Interviewer: The target is the bacillithiol system redox-active protein YtxJ from a Hydrogenedentes bacterium.

Target sequence: MKALTSLPELDDCLIASAEKPVLIFKHSTACPISSQAYHEVAKYIQNASESDPKVYLVKVIEARPVSNQIADELALQHKSPQLILVKDRSVLWSSSHYGINEQAIREAVTGRRHSQS

Starting nanobody, numbered sequentially along its chain: QVQLVESGGGLVQAGGSLRLSCAASGNISKTKVMGWYRQTPGSQRELVATIRFYKDYGAGNTNYVDSVKGRFTISGDNAKNTVYLQMSSLKPEDTAVYYCNLNARLVGAPRRHDYWGQGTQVTVSS

A model of the two together, with the target as the first chain:
């Protein structure tokens, strides 16, 4: 998964979400719950097709400006770990902590009709 | 309610300069994009320039249509919800109605919207 380390990179990611949904994963390397969520996201990636949303990583401590900007941009309270499904700069689905598991991610991705509003 | 007020248009000779201003009112998030579009009769509104603002991190990326690069400069004052377009080396083909655009979320609202000014005429005579 590609890391977002700057505000311009976040901006490019959100622009790309107009064409195809993206997943933004807020991760803390200092948190055991976030490490468990990381493994679940990795399982999703292993089984994802090219048509599935790409996952962008935000290390919430190392990239604090990016993490803060996501909360403001999407009007979504910060949590860590947090996984956010974004289409055209809008939140379609989000989950945090133990709610981040491969099955929940797959349901969110496949339960959305990307060609319908 | 959001209102956008443009100013600074008018008639100028080719080679001249103008500075457009646009102030947005309303309870607008400081994370936003502001910019300028222009339109001639019978054509679609086209992008001229945009500037990205962040609530806590200042101004971000600017973007320009190729035909104005090196001649037009976009800038702004995020605290005042205001954007400026400095237009230099004006050409007759720059003649158009210039519209201010705001792409923003209202404070407390979940979705972003586009807001438009009523437009200001710029006429460049040969």
């Amino acid at each position: 998964m590609k890391a977002l380390t700057s505000l311009p990179e976040l901006d490019d990611c959100l622009i790309a979400s107009a064409e195809k949904p993206v997943l933004i994963f807020k991760h803390s390397t200092a948190c055991p719950i976030s490490s468990q969520a990381y493994h679940e996201v990795a399982k999703y990636i292993q089984n994802a097709s090219e048509s599935d949303p790409k996952v962008y990583l935000v290390k919430v401590i190392e990239a604090r400006p990016v993490s803060n900007q996501i909360a403001d941009e999407l009007a979504l309270q910060h949590k860590s770990p947090q996984l956010i499904l974004v289409k055209d700069r809008s939140v379609l689905w989000s989950s945090s902590h133990y709610g981040i598991n491969e099955q929940a991610i797959r349901e969110a991705v496949t339960g959305r009709r990307h060609s319908q509003s | 309610q959001v209102q956008l007020v443009e100013s600074g248009g008018g008639l100028v000779q080719a080679g001249g300069s103008l500075r457009l201003s646009c102030a947005a009112s309303g309870n607008i998030s400081k994370t936003k994009v502001m910019g300028w579009y222009r339109q001639t009769p019978g054509s679609q509104r086209e992008l001229v320039a945009t500037i990205r603002f962040y609530k806590d991190y200042g101004a971000g990326n600017t973007n320009y249509v190729d035909s104005v690069k090196g001649r037009f400069t976009i800038s702004g004052d995020n605290a005042k919800n205001t954007v400026y377009l400095q237009m230099s080396s004006l050409k007759p083909e720059d003649t158009a109605v210039y519209y201010c655009n705001l792409n923003a979320r209202l404070v407390g609202a979940p979705r972003r919207h586009d807001y438009w000014g009523q437009g200001t005429q710029v006429t460049v005579s040969s």

Designer: All structures and outcomes here are computed, not measured in an experiment.

Interviewer: The first candidate makes the nanobody replacements D56I in CDR2, and N103D and R112Y in CDR3. What do the old residues touch?

Designer: That is unclear, since the starting design has no reliable placement. The candidate ranks far higher and becomes the reference. D103 forms a salt bridge with the target's R89, while Y112 rests against R89 and hydrogen-bonds to the target's E73 backbone. I56 makes no consistent contact. Trading a positive charge for a negative one near R89 plausibly helps, though no single replacement can take the credit.

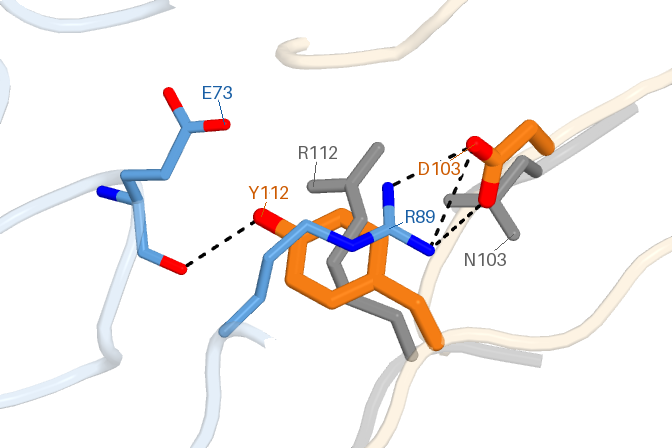
R112Y and N103D near target E73 and R89, with old side chains gray, new ones orange and target residues blue. Only one of the repeated predictions is pictured each time, with dashes for its possible hydrogen bonds; the description keeps to bonds found in a majority of the models.

Interviewer: What about R105Q in CDR3?

Designer: R105 hydrogen-bonds to the backbone of target D72 and E73 and lies against A75. Predicted affinity is much lower. Q105 only grazes E73, and Y112 trades its backbone bond for another bond to E73. New contacts, including a salt bridge from binder K55 to D72, apparently cannot compensate in this setting.

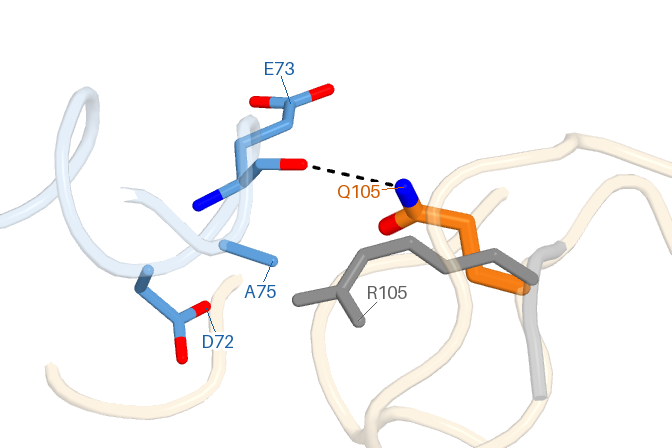
R105Q with target D72, E73 and A75.

Interviewer: Suppose R52T in CDR2 comes with A109F in CDR3.

Designer: R52 forms salt bridges with the target's D11 and E73, while A109 just brushes its A75. This pair ranks far lower, with no dependable binding mode. Threonine is short and neutral, so losing the bridges is a likely cause, but the bulky phenylalanine could contribute.

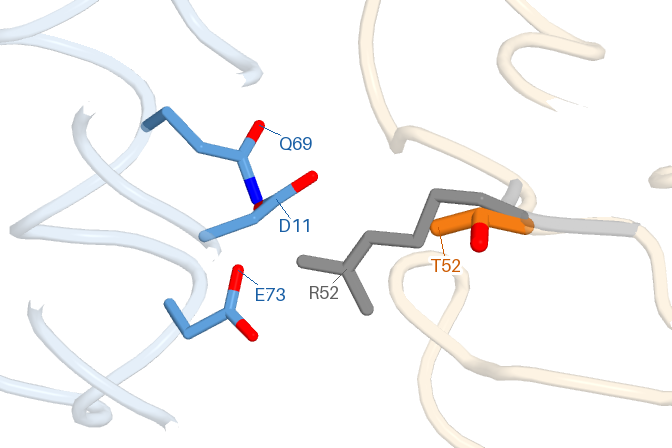
R52T overlaid on the reference pose, with target D11, Q69 and E73.

Interviewer: How do K55I, Y57I and D103E fare together?

Designer: In CDR2, K55 leans on target D72, and Y57 covers L7, P65 and N68, hydrogen-bonding to N68. D103 pairs with R89. The candidate ranks much lower and cannot be placed reliably. The isoleucines remove a charge and a hydroxyl-bearing ring, while glutamate lengthens the acid. Any of these might be responsible.

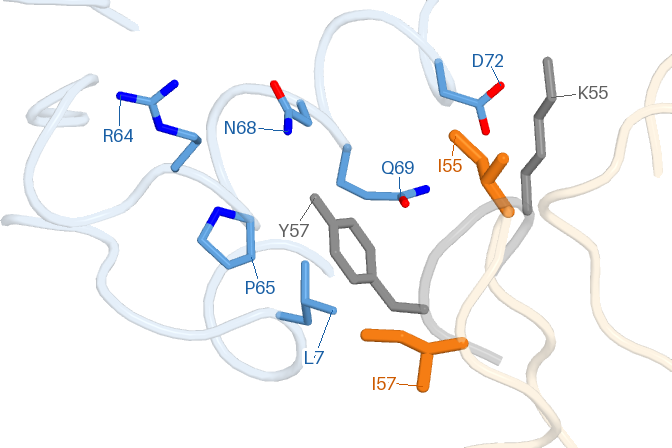
Y57I and K55I overlaid on the reference pose, with target L7, R64, P65, N68, Q69 and D72.

Interviewer: And K55R alone, changing the lysine that rests on target D72?

Designer: Predicted affinity is higher, and this becomes the reference. R55 keeps that contact and adds a salt bridge to D72, while binder I56 settles against target N68. Arginine's broad charged tip probably engages the carboxylate more readily than lysine does.

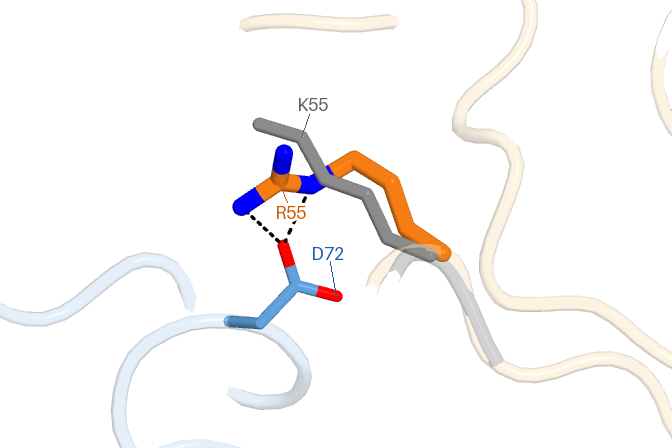
K55R with target D72.

Interviewer: What happens with R55H, R105Y and Y112D?

Designer: R55 pairs with target D72, R105 contacts the D72 backbone and A75, and Y112 contacts E73 and R89. The trio ranks far lower, and its placement is uncertain. Removing positive charges and adding a negative one probably suits this acidic stretch poorly.

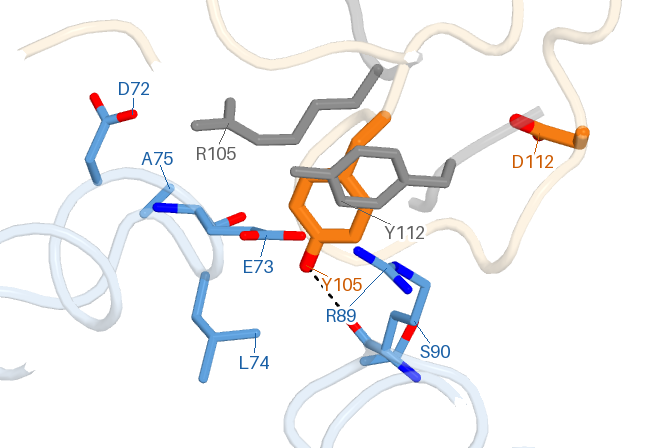
R105Y and Y112D with target D72, E73, L74, A75, R89 and S90.

Interviewer: What does Y54I do in CDR2?

Designer: Y54 lies across the target's helical residues L7, D11 and Q69, and hydrogen-bonds to D11. With this one replacement, predicted affinity is far lower and no convincing complex emerges. Isoleucine is hydrophobic, but it lacks the flat ring and hydroxyl that this spot seems to need.

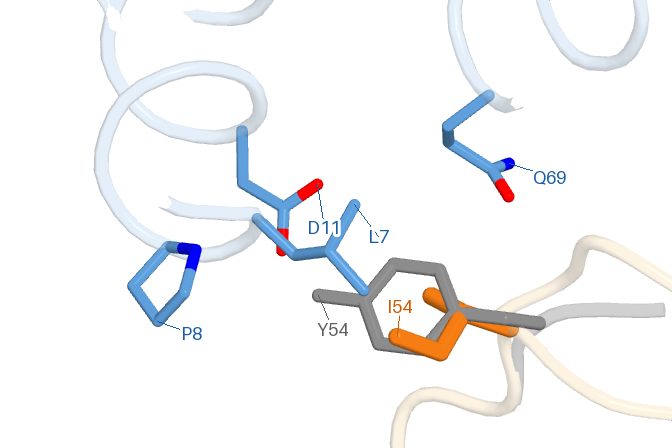
Y54I overlaid on the reference pose, with target L7, P8, D11 and Q69.

Interviewer: Take T31S in CDR1, with R105P and Y112S.

Designer: T31 hydrogen-bonds to target D72, R105 bonds to its backbone, and Y112 spans E73 and R89. The result ranks much lower. S31 bonds to Q69 and E73 instead, and I56 gains contact with D72, but P105 has no lasting partner and S112 hardly reaches R89. The weakened CDR3 contacts may outweigh the gains, and proline may also distort the loop.

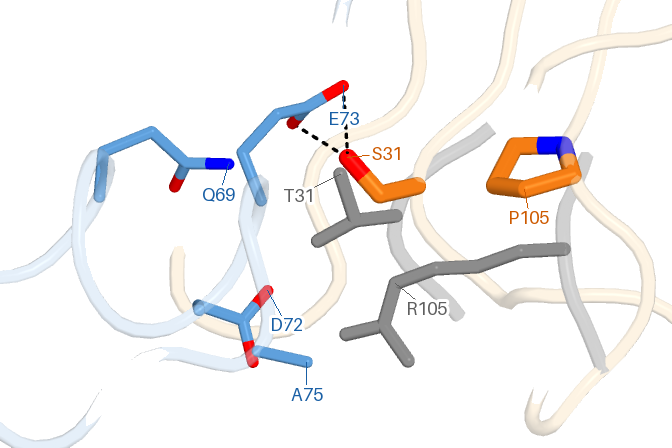
T31S and R105P with target Q69, D72, E73 and A75.

Interviewer: How about R52F with R55K?

Designer: These arginines bridge to target acids, R52 to D11 and E73, and R55 to D72. Predicted affinity is much lower, with no trustworthy pose. An earlier reference docks with lysine at 55, so suspicion falls more on phenylalanine, which offers the acids no charge.

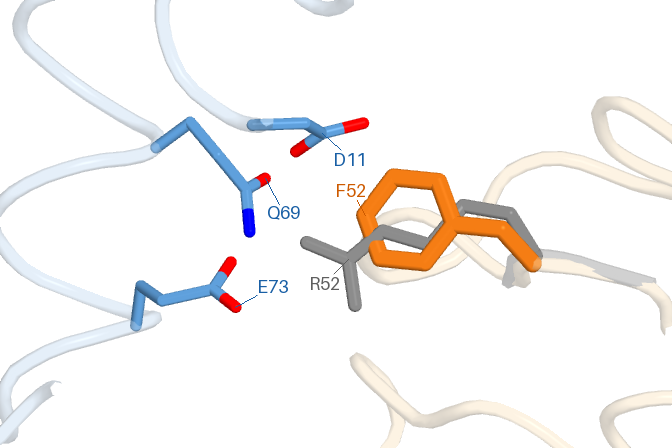
R52F overlaid on the reference pose, with target D11, Q69 and E73.

Interviewer: Now V33T in CDR1 is combined with R105Q. How does that go?

Designer: V33 has no regular target contact, and R105 touches the target's D72 backbone and A75. This candidate ranks higher and is the new reference. T33 has no regular contact either, and Q105 only skims E73. Binder T31 shifts from D72 to E73, and I56 now rests on D72. R55 keeps its salt bridge but loses its packing there, while Y112 bonds to E73 away from the backbone.

The contacts don't explain the gain. R105Q alone ranks far lower in the earlier background, so its effect may depend on T33, R55 or both.

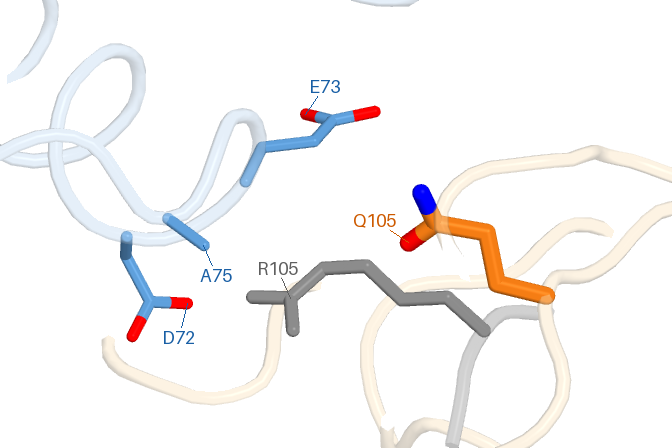
R105Q with target D72, E73 and A75.

Interviewer: What comes of R52Y, D103Q and Y112E?

Designer: R52 bridges to target D11 and E73, D103 pairs with R89, and Y112 lies against both E73 and R89. Together the replacements rank far lower and leave the docking unresolved. They neutralize the salt-bridging residues and could put an acid beside E73, so several causes are plausible.

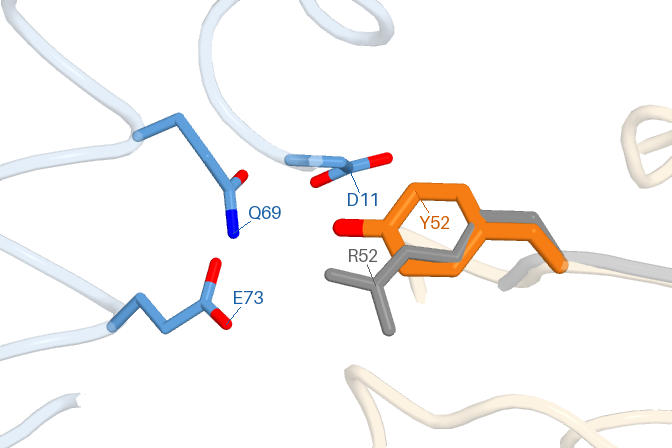
R52Y overlaid on the reference pose, with target D11, Q69 and E73.

Interviewer: And P110R with Y112R, both in CDR3?

Designer: P110 lightly touches target R89 and S90, and Y112 spans E73 and R89. Predicted affinity comes out much lower. R110 makes a backbone hydrogen bond to S90, but R112 presses its positive charge close to R89, and the D103 salt bridge disappears. Repulsion is a reasonable explanation, though the pair is not separated.

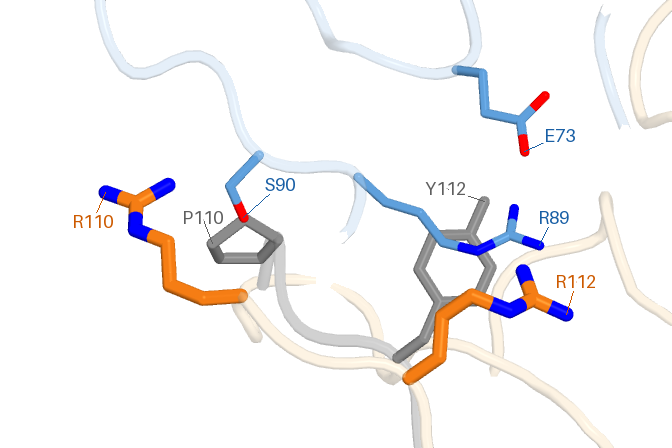
Y112R and P110R with target E73, R89 and S90.

Interviewer: Y54 contacts target L7, D11 and Q69. What if the replacement is Y54N?

Designer: It ranks far lower, without a credible pose. Asparagine can hydrogen-bond, but it is shorter and has no ring. Taken with isoleucine, this suggests that neither polarity nor hydrophobicity alone substitutes for tyrosine's combination of reach, surface and hydroxyl.

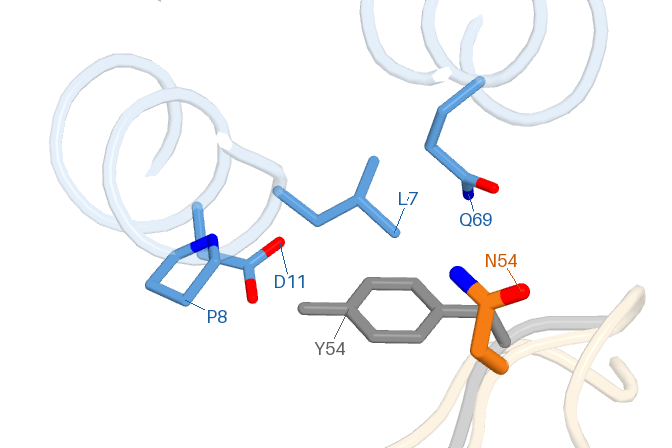
Y54N overlaid on the reference pose, with target L7, P8, D11 and Q69.

Interviewer: What about R52N, Y54R and I56Y, all in CDR2?

Designer: R52 pairs with target D11 and E73, Y54 covers L7, D11 and Q69, and I56 sits against N68 and D72. Predicted affinity is far lower, and the nanobody finds no settled position. Moving the positive charge from 52 to 54 apparently cannot preserve the interface, although the larger residue at 56 may also interfere.

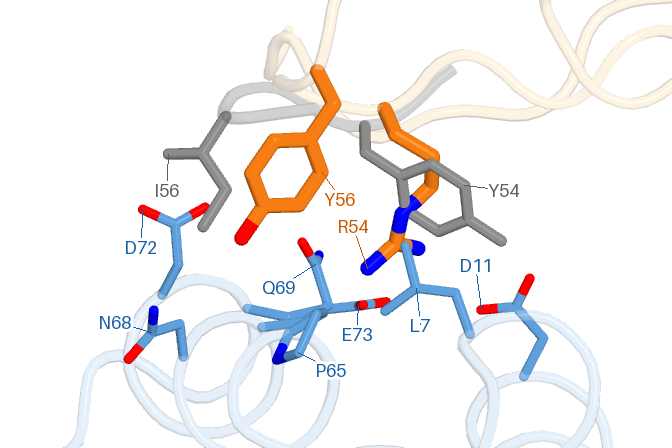
Y54R and I56Y overlaid on the reference pose, with target L7, D11, P65, N68, Q69, D72 and E73.

Interviewer: How does R55S with D103N compare?

Designer: R55 forms a salt bridge with target D72, and D103 forms one with R89. The candidate ranks much lower. S55 still hydrogen-bonds to D72 and T31 gains a bond to Q69, but N103 has no stable partner and I56 leaves D72. Neutral hydrogen bonds seem a poor exchange for these charge pairs.

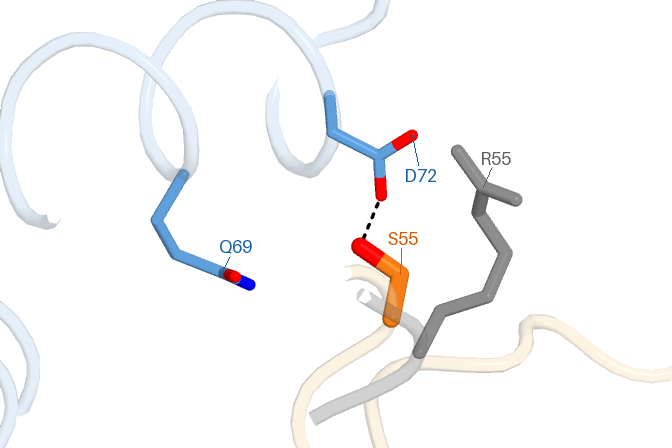
R55S with target Q69 and D72.

Interviewer: And Y54G together with I56Y?

Designer: Y54 rests on target L7, D11 and Q69, and I56 on N68 and D72. This ranks far lower, with no well-defined complex. Glycine removes the side chain entirely, which fits the other results at 54. The effect of I56Y stays uncertain, because it never appears with Y54 intact.

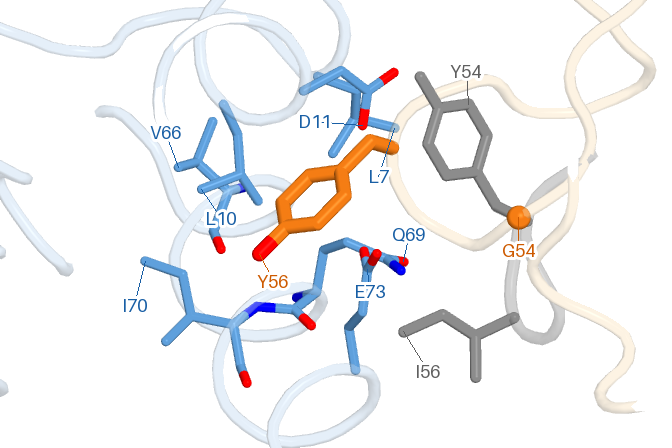
Y54G and I56Y overlaid on the reference pose, with target L7, L10, D11, V66, Q69, I70 and E73.

Interviewer: Which design is best overall?

Designer: The reference carrying V33T, K55R, D56I, N103D, R105Q and R112Y. It ranks far higher than the start, and its interface is confidently predicted.

Its sequence is: QVQLVESGGGLVQAGGSLRLSCAASGNISKTKTMGWYRQTPGSQRELVATIRFYRIYGAGNTNYVDSVKGRFTISGDNAKNTVYLQMSSLKPEDTAVYYCNLDAQLVGAPRYHDYWGQGTQVTVSS

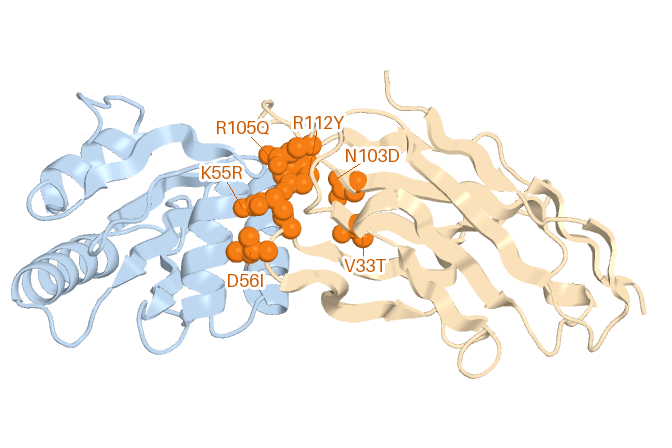
The final complex, with the target pale blue, the binder pale orange and side chains that differ from the start as orange spheres.

Interviewer: What does this target want from a binder?

Designer: The predictions favor positive charge facing the target's acidic helical surface, with binder R52 pairing with D11 and E73, and R55 with D72. They favor tyrosine at 54, lying over L7 and Q69 and bonding to D11. Nearby, binder Y57 covers L7 and P65 and bonds to N68, I56 rests on N68 and D72, and T31 on E73. At the target's loop residue R89, they favor aspartate at 103 and tyrosine at 112, which also reaches E73.

The single replacements support Y54 and R55 most directly. The other anchors are inferred from combinations and contacts, and the preference at 105 depends on context. The predictions argue against removing the ring at 54, neutralizing the salt bridges or placing positive charge beside the target's R89.